Designing an antibody Fv against a Chromobacterium helix-turn-helix protein

The target is a helix-turn-helix domain-containing protein from Chromobacterium, possibly just one domain of it. Its site spans helices and adjoining loops, mixing nonpolar patches with polar and charged side chains.

Target sequence: MTLNTLPIPRTLSTGEFAQAIGLQPQTIRKTYSKNGHALGIRPKKLPNGKLRWLEEDIVRLLKGDAV

Starting Fv: VH: QVQLVQSGAEVKKPGSSVKVSCKASGGLKGYFEFGWVRQAPGQGLEWVGSVVDESGKTNYARKFQGRVTITADKSSNIAYMELTSLRFEDTAVYYCARVLRPYDPYRKEYYSMLITVWGQGTTVTVSS VL: QSALTQPPSASGSPGQSVTISCTGTYNNIGRGNSVSWYQQHAGKVPKLMIFEDDIRQSGVPDRFSGSKSGNTASLTVSGLQAEDEADYYCSSYDSSTDDLVFGGGTKLTVL

Backbone model:
């Protein structure tokens, strides 16, 4: 079963992002706080302060594809 | 959490071939760039090459071009590195690696490449 | 020859600071590409210590710090401890070869 057919772009939490790439969530938050992005990715910041990371950006990072 | 588990040690003769496997668990399924880094006894780390599991796109260091083939089976999350025409100097520990390639949207180019997870290593010994 | 140049060895006494340099070329560090540092204890797997020039991986003590200026990156270990004795490798992205490139490694000895 694939889950990638939804019409609205999927997002991941900072914890899910960190797990996907082999880092800790604290490391991702630290990178974002310092650089305004983590590993070239700029997340969406929700009104409640939580960060959402576009799955397509993470996939590009994991695959080494630019867009 | 992402983990990389490699196949066991190999002893090979000069002129033969070796194929090392690397199984990934954790992370986003089917979204992996698998890298290979080797380390000869008492020597430093040396990039061998990589494969993107989704596309099969490869990157081979010039030194290994023509002798290395790196493949991935997306369905099983296993990558393979095959090195042919083995020489004594190919004796090394071969590490599988989770590779990231951050992109800079302002420069419109890659600006980084790093390894966040290493496999345990596979010792390949080339001996007569 | 390694694409990035590191001193082959460095040493210090407990409590001192030691800095390991890593000099690249225009196609990697000099282009502004980021530097990572890996620690490898004898007989062990390398582990990522610092990435994006100066961001410590989780669990890495804050006595490890990274910096970069022009063509040269540096790893500084302050408050040197016995367990810091290891090999240290810098790495960067080389835009000309599209490869990960490593320094030759620095053996850090704690006296």

Every structure here is predicted, and every binding outcome is computed from those structures rather than measured. Numbering is sequential along each chain, not by an antibody scheme. Binder residues are marked heavy-chain or light-chain; all others are the target's. Each trial alters the parent, the best design so far.

1. Q: Heavy-chain E54 in CDR-H2 rests against K63, and heavy-chain L100 in CDR-H3 against I21 and L61. How is predicted binding affected by E54Y and L100E together? A: Very negatively, so the parent stays. No reliable bound arrangement emerges. Putting a charge against nonpolar residues is probably costly, but this trial cannot separate the replacements.

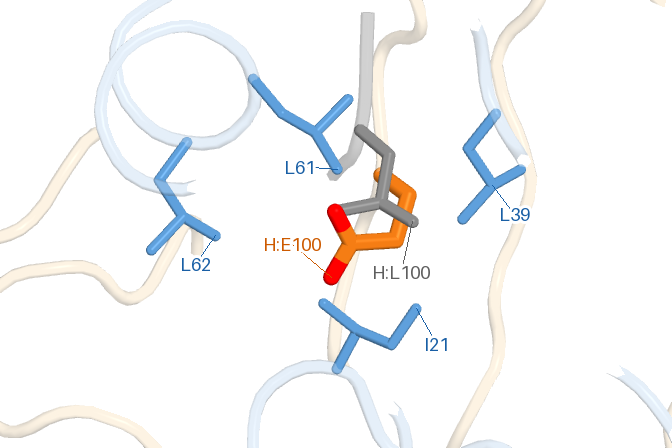
Heavy-chain L100E, with the old side chain gray, the new one orange, and target I21, L39, L61 and L62 blue. Only one of the repeated predictions is pictured each time, with dashes for its possible hydrogen bonds; the text counts only contacts that most of the models share.

2. Q: Heavy-chain E33 in CDR-H1 shares a backbone hydrogen bond with L62. Would skipping E33I mean missing a better predicted binder? A: Yes, and it becomes the parent. Isoleucine lies against K63, while that hydrogen bond and the contact of heavy-chain T116 with G22 disappear. A nonpolar side chain may suit the lysine's hydrocarbon stem.

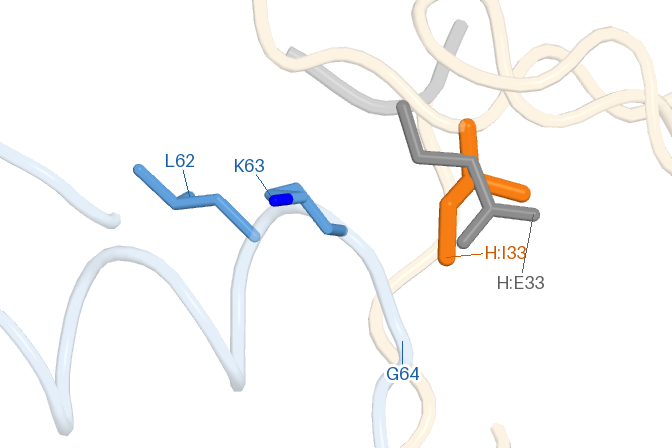
Heavy-chain E33I with target L62, K63 and G64.

3. Q: Heavy-chain V52 in CDR-H2 touches K63. Does V52I hurt predicted binding? A: Yes, it suffers, and valine stays. Isoleucine still touches K63, and heavy-chain I33 gains contact with G64. The contacts do not explain the decline, though the extra bulk may fit poorly.

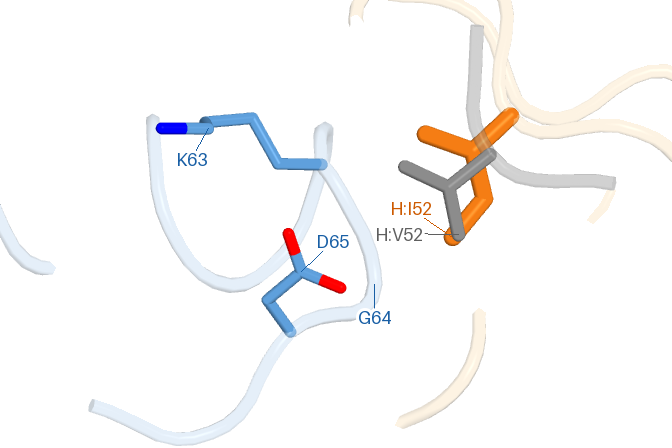
Heavy-chain V52I with target K63, G64 and D65.

4. Q: Heavy-chain I33 lies against K63. Is the I33L variant a poorer predicted binder than the parent? A: No, it is about equivalent, and isoleucine stays. Leucine keeps the K63 contact and restores the backbone bond with L62. Hydrogen bonds also form from heavy-chain R98 to L62 and from light-chain R56 to K30. Either nonpolar side chain seems adequate here.

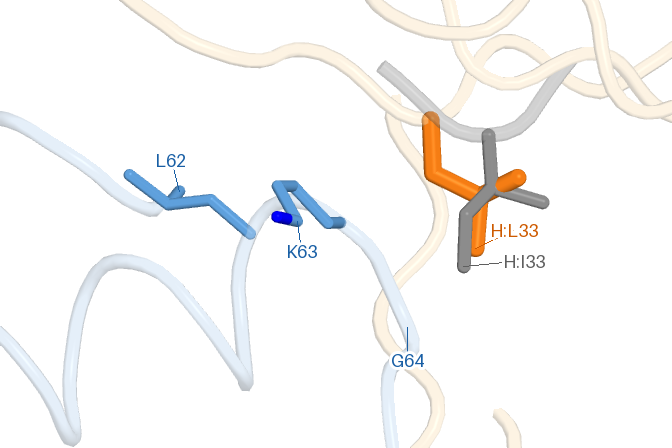
Heavy-chain I33L with target L62, K63 and G64.

5. Q: Light-chain I55 in CDR-L2 leans on K34. Could I55L boost predicted affinity? A: No, it likely reduces it, so the parent stays. Leucine meets T31 instead of K34, suggesting that isoleucine's branching better fits this stretch of helix.

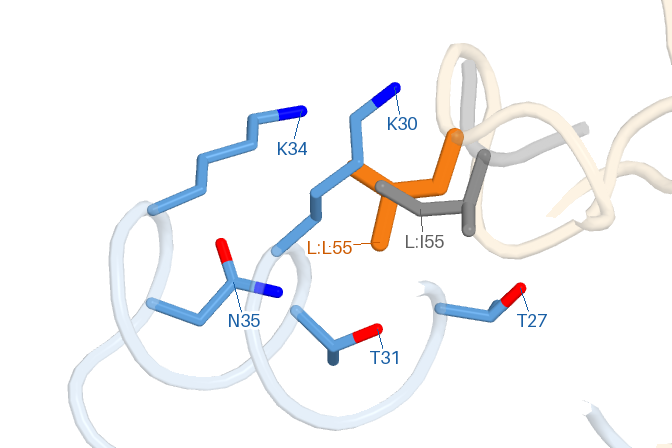
Light-chain I55L with target T27, K30, T31, K34 and N35.

6. Q: Heavy-chain R101 in CDR-H3 only grazes L61 and G64. How is modelled binding affected by R101Y? A: Hardly at all, and arginine stays. Tyrosine settles against G64, but neither side chain appears to offer an advantage.

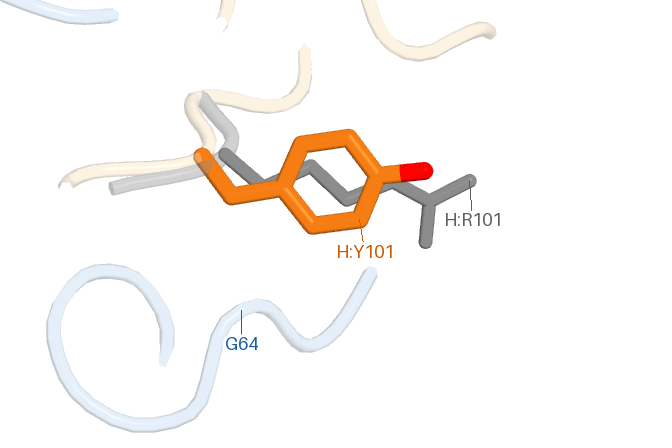
Heavy-chain R101Y with target G64.

7. Q: Light-chain F51 in the framework contacts L23, T27 and L39, and light-chain S58 in CDR-L2 touches Q24. Would passing over F51W with S58M mean missing a better binder? A: No, predicted binding declines, and neither is kept. Both hold their contacts, with tryptophan adding T31 and methionine Q26. Light-chain I55 reaches T27, while light-chain E52 loses L39. The larger side chains may crowd this surface, though neither can be blamed alone.

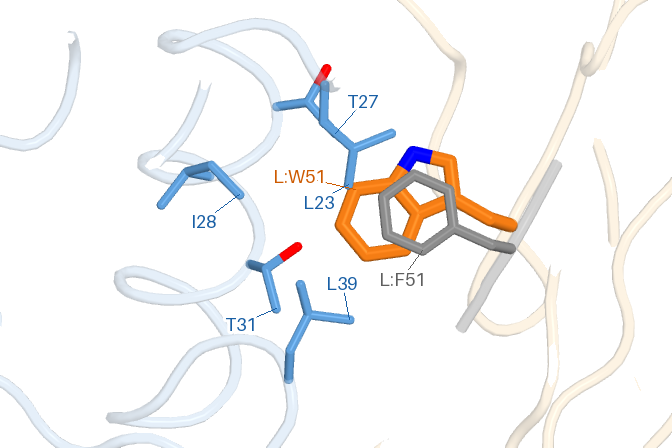
Light-chain F51W with target L23, T27, I28, T31 and L39.

8. Q: Heavy-chain E54 now only brushes K63. Does E54Y alone hurt predicted binding? A: Yes, so glutamate stays. Tyrosine rests on K63 and heavy-chain L28 gains A20, but a negative charge near the lysine is probably worth more. The decline is smaller than in trial 1, suggesting that heavy-chain L100E added harm there, although the parents differ.

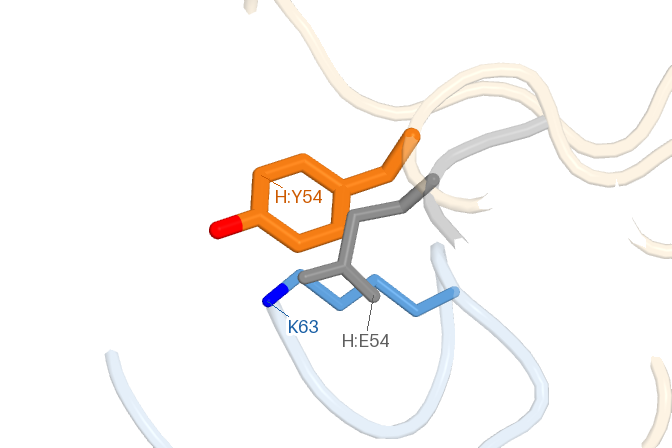
Heavy-chain E54Y with target K63.

9. Q: Heavy-chain T116 in CDR-H3 makes faint contact with I21. Is the T116S variant a poorer predicted binder than the parent? A: Yes, and threonine stays. Serine hydrogen-bonds to the I21 backbone and touches G22 and L23, while heavy-chain V2 and V117 also reach G22. These gains leave the result unexplained; threonine's methyl group may help shape the loop.

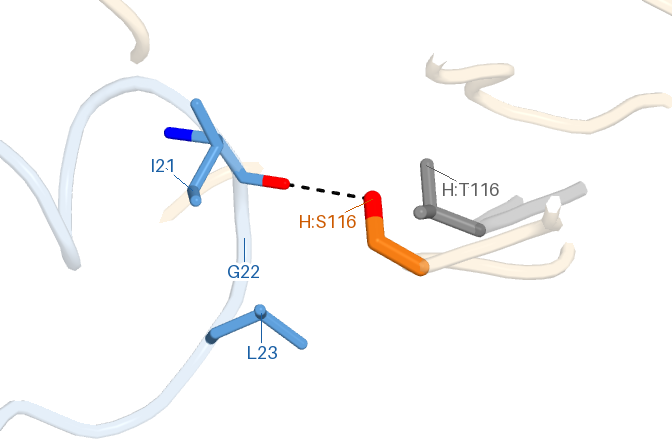
Heavy-chain T116S with target I21, G22 and L23.

10. Q: Heavy-chain Y106 in CDR-H3 lies against R42 and hydrogen-bonds to it, while light-chain Q57 in CDR-L2 skims G22 and L23. Could Y106E with Q57L boost affinity? A: Yes, predicted binding improves, and both enter the parent. Glutamate forms a salt bridge with R42, and leucine nestles against L23. Light-chain E52, R56 and S58 gain hydrogen bonds to K34, K30 and T27 respectively, while light-chain F51 loses L23 and light-chain E52 loses L39. Charge pairing and nonpolar contact could each help, but their shares are unknown.

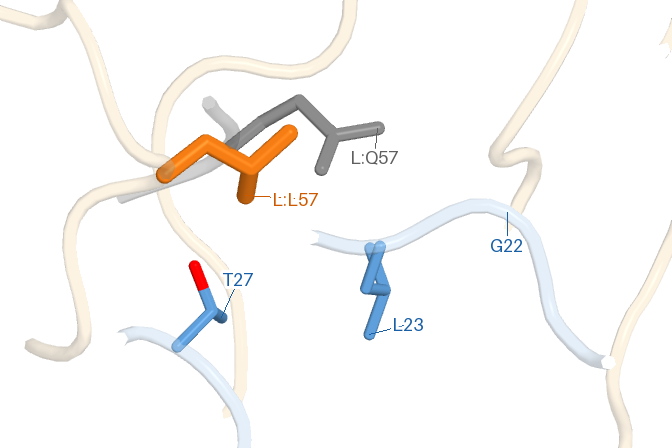
Light-chain Q57L with target G22, L23 and T27.

11. Q: Heavy-chain D53 in CDR-H2 has no lasting contact with the target. How is computed binding affected by D53S? A: Positively, and this becomes the parent. Serine makes no lasting contact either, but heavy-chain I33 now reaches L62. The benefit is probably indirect, perhaps through loop shape or local charge.

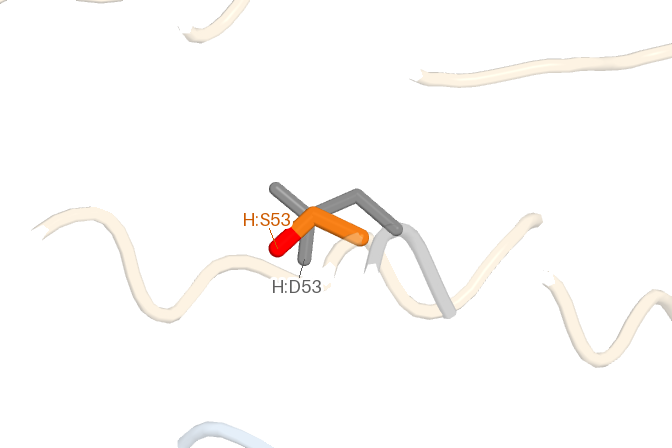
Heavy-chain D53S, with no target residue near enough to draw.

12. Q: Light-chain E52 in CDR-L2 hydrogen-bonds to T31 and N35 and, through its backbone, to K34. Would dropping E52Y mean missing a better binder? A: No, predicted binding is about the same, and glutamate stays. Tyrosine trades those bonds for packing against T31, H37 and L39. Light-chain F51 loses T31 and L39, and heavy-chain Y111 loses its bond to G40. Gains and losses plausibly cancel.

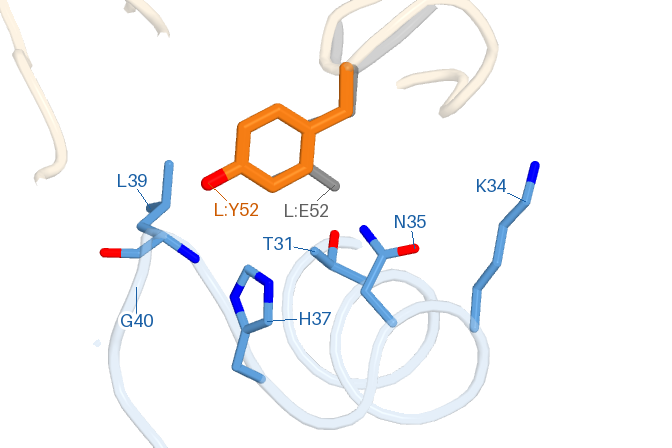
Light-chain E52Y with target T31, K34, N35, H37, L39 and G40.

13. Q: Heavy-chain L28 in CDR-H1 sits among L12, I58 and L62. Does L28H hurt predicted binding? A: No, it is essentially neutral, and leucine stays. Histidine touches L12, A20, E55 and L62 and hydrogen-bonds to E55, while light-chain F51 loses T31 and light-chain L57 loses T27. The new polar bond may offset the lost packing.

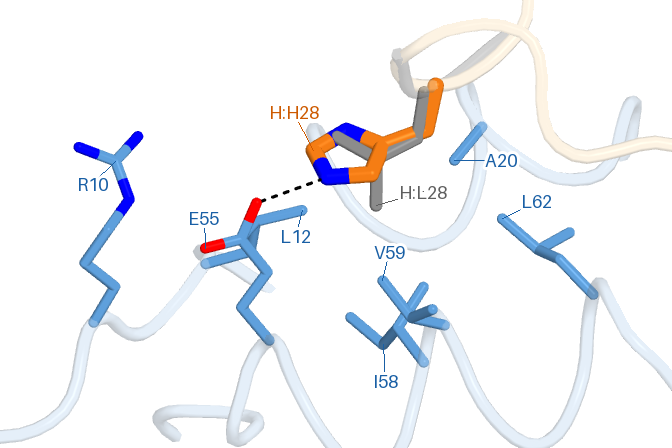
Heavy-chain L28H with target L12, A20, E55, I58 and L62.

14. Q: Light-chain R56 in CDR-L2 hydrogen-bonds to K30 through its backbone, with their positive charges close together. Is the R56H variant a poorer predicted binder? A: No, it is roughly equivalent, and arginine stays. Histidine keeps the bond and removes the like-charge pairing, but light-chain L57 and S58 lose their hold on T27, which may cancel any relief.

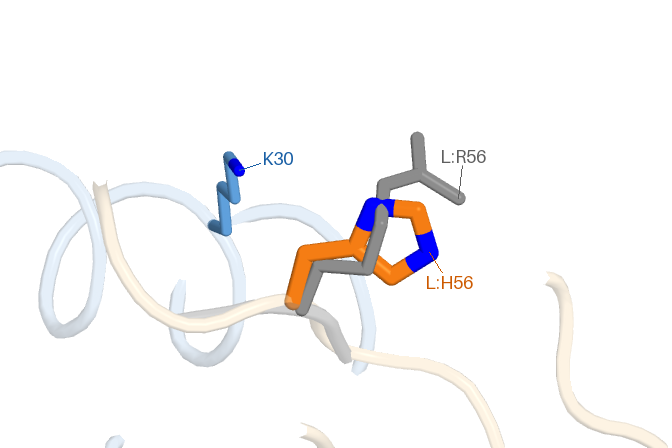
Light-chain R56H with target K30.

15. Q: Heavy-chain Y31 in CDR-H1 lies across V59, L62 and K63. Could Y31Q boost affinity? A: No, predicted binding falls sharply, and tyrosine stays. Glutamine touches the same residues, but heavy-chain K29 loses its salt bridge with E55, and light-chain F51 and E52 lose their interactions with T31. The broad aromatic ring probably seats the binder on this helix in a way a flexible amide cannot.

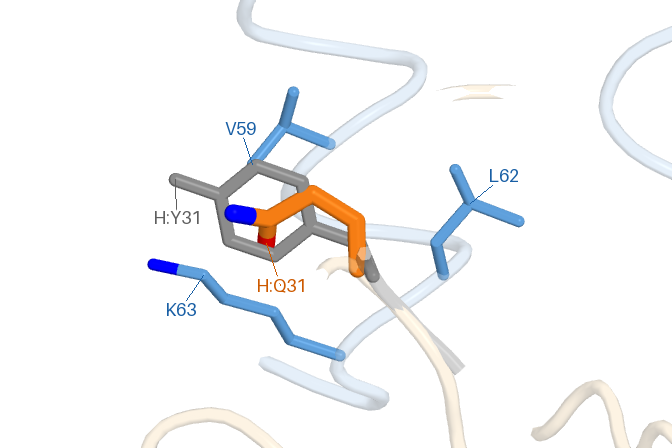
Heavy-chain Y31Q with target V59, L62 and K63.

The best design comes from trial 11 and is predicted to bind far better than the start. It carries heavy-chain E33I, D53S and Y106E, and light-chain Q57L.

Final Fv: VH: QVQLVQSGAEVKKPGSSVKVSCKASGGLKGYFIFGWVRQAPGQGLEWVGSVVSESGKTNYARKFQGRVTITADKSSNIAYMELTSLRFEDTAVYYCARVLRPYDPERKEYYSMLITVWGQGTTVTVSS VL: QSALTQPPSASGSPGQSVTISCTGTYNNIGRGNSVSWYQQHAGKVPKLMIFEDDIRLSGVPDRFSGSKSGNTASLTVSGLQAEDEADYYCSSYDSSTDDLVFGGGTKLTVL

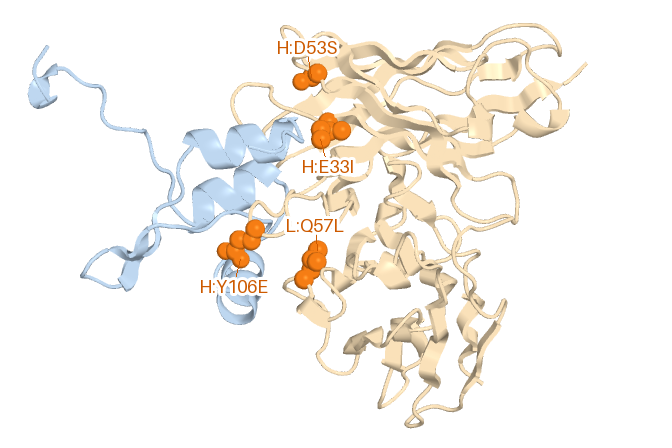
The final complex, with the target pale blue, the binder pale orange, and side chains that differ from the start as orange spheres.

Along the target's V59 to K63 stretch, the predictions favor aromatic heavy-chain Y31, isoleucine or leucine at heavy-chain 33, compact heavy-chain V52 and acidic heavy-chain E54, with serine between the last two. Near I21, they favor threonine at heavy-chain 116 and probably a nonpolar residue at heavy-chain 100. Acidic heavy-chain E106 facing R42 and nonpolar light-chain L57 facing L23 are favored as a pair, and isoleucine is preferred at light-chain 55 beside K34.

Heavy-chain 28 and 101 and light-chain 52 and 56 tolerate the replacements tried. The predictions argue most strongly against glutamine at heavy-chain 31 and against heavy-chain L100E with E54Y. They also discourage enlarging light-chain 51 and 58 together, or assuming that a conservative replacement is harmless or an added contact helpful.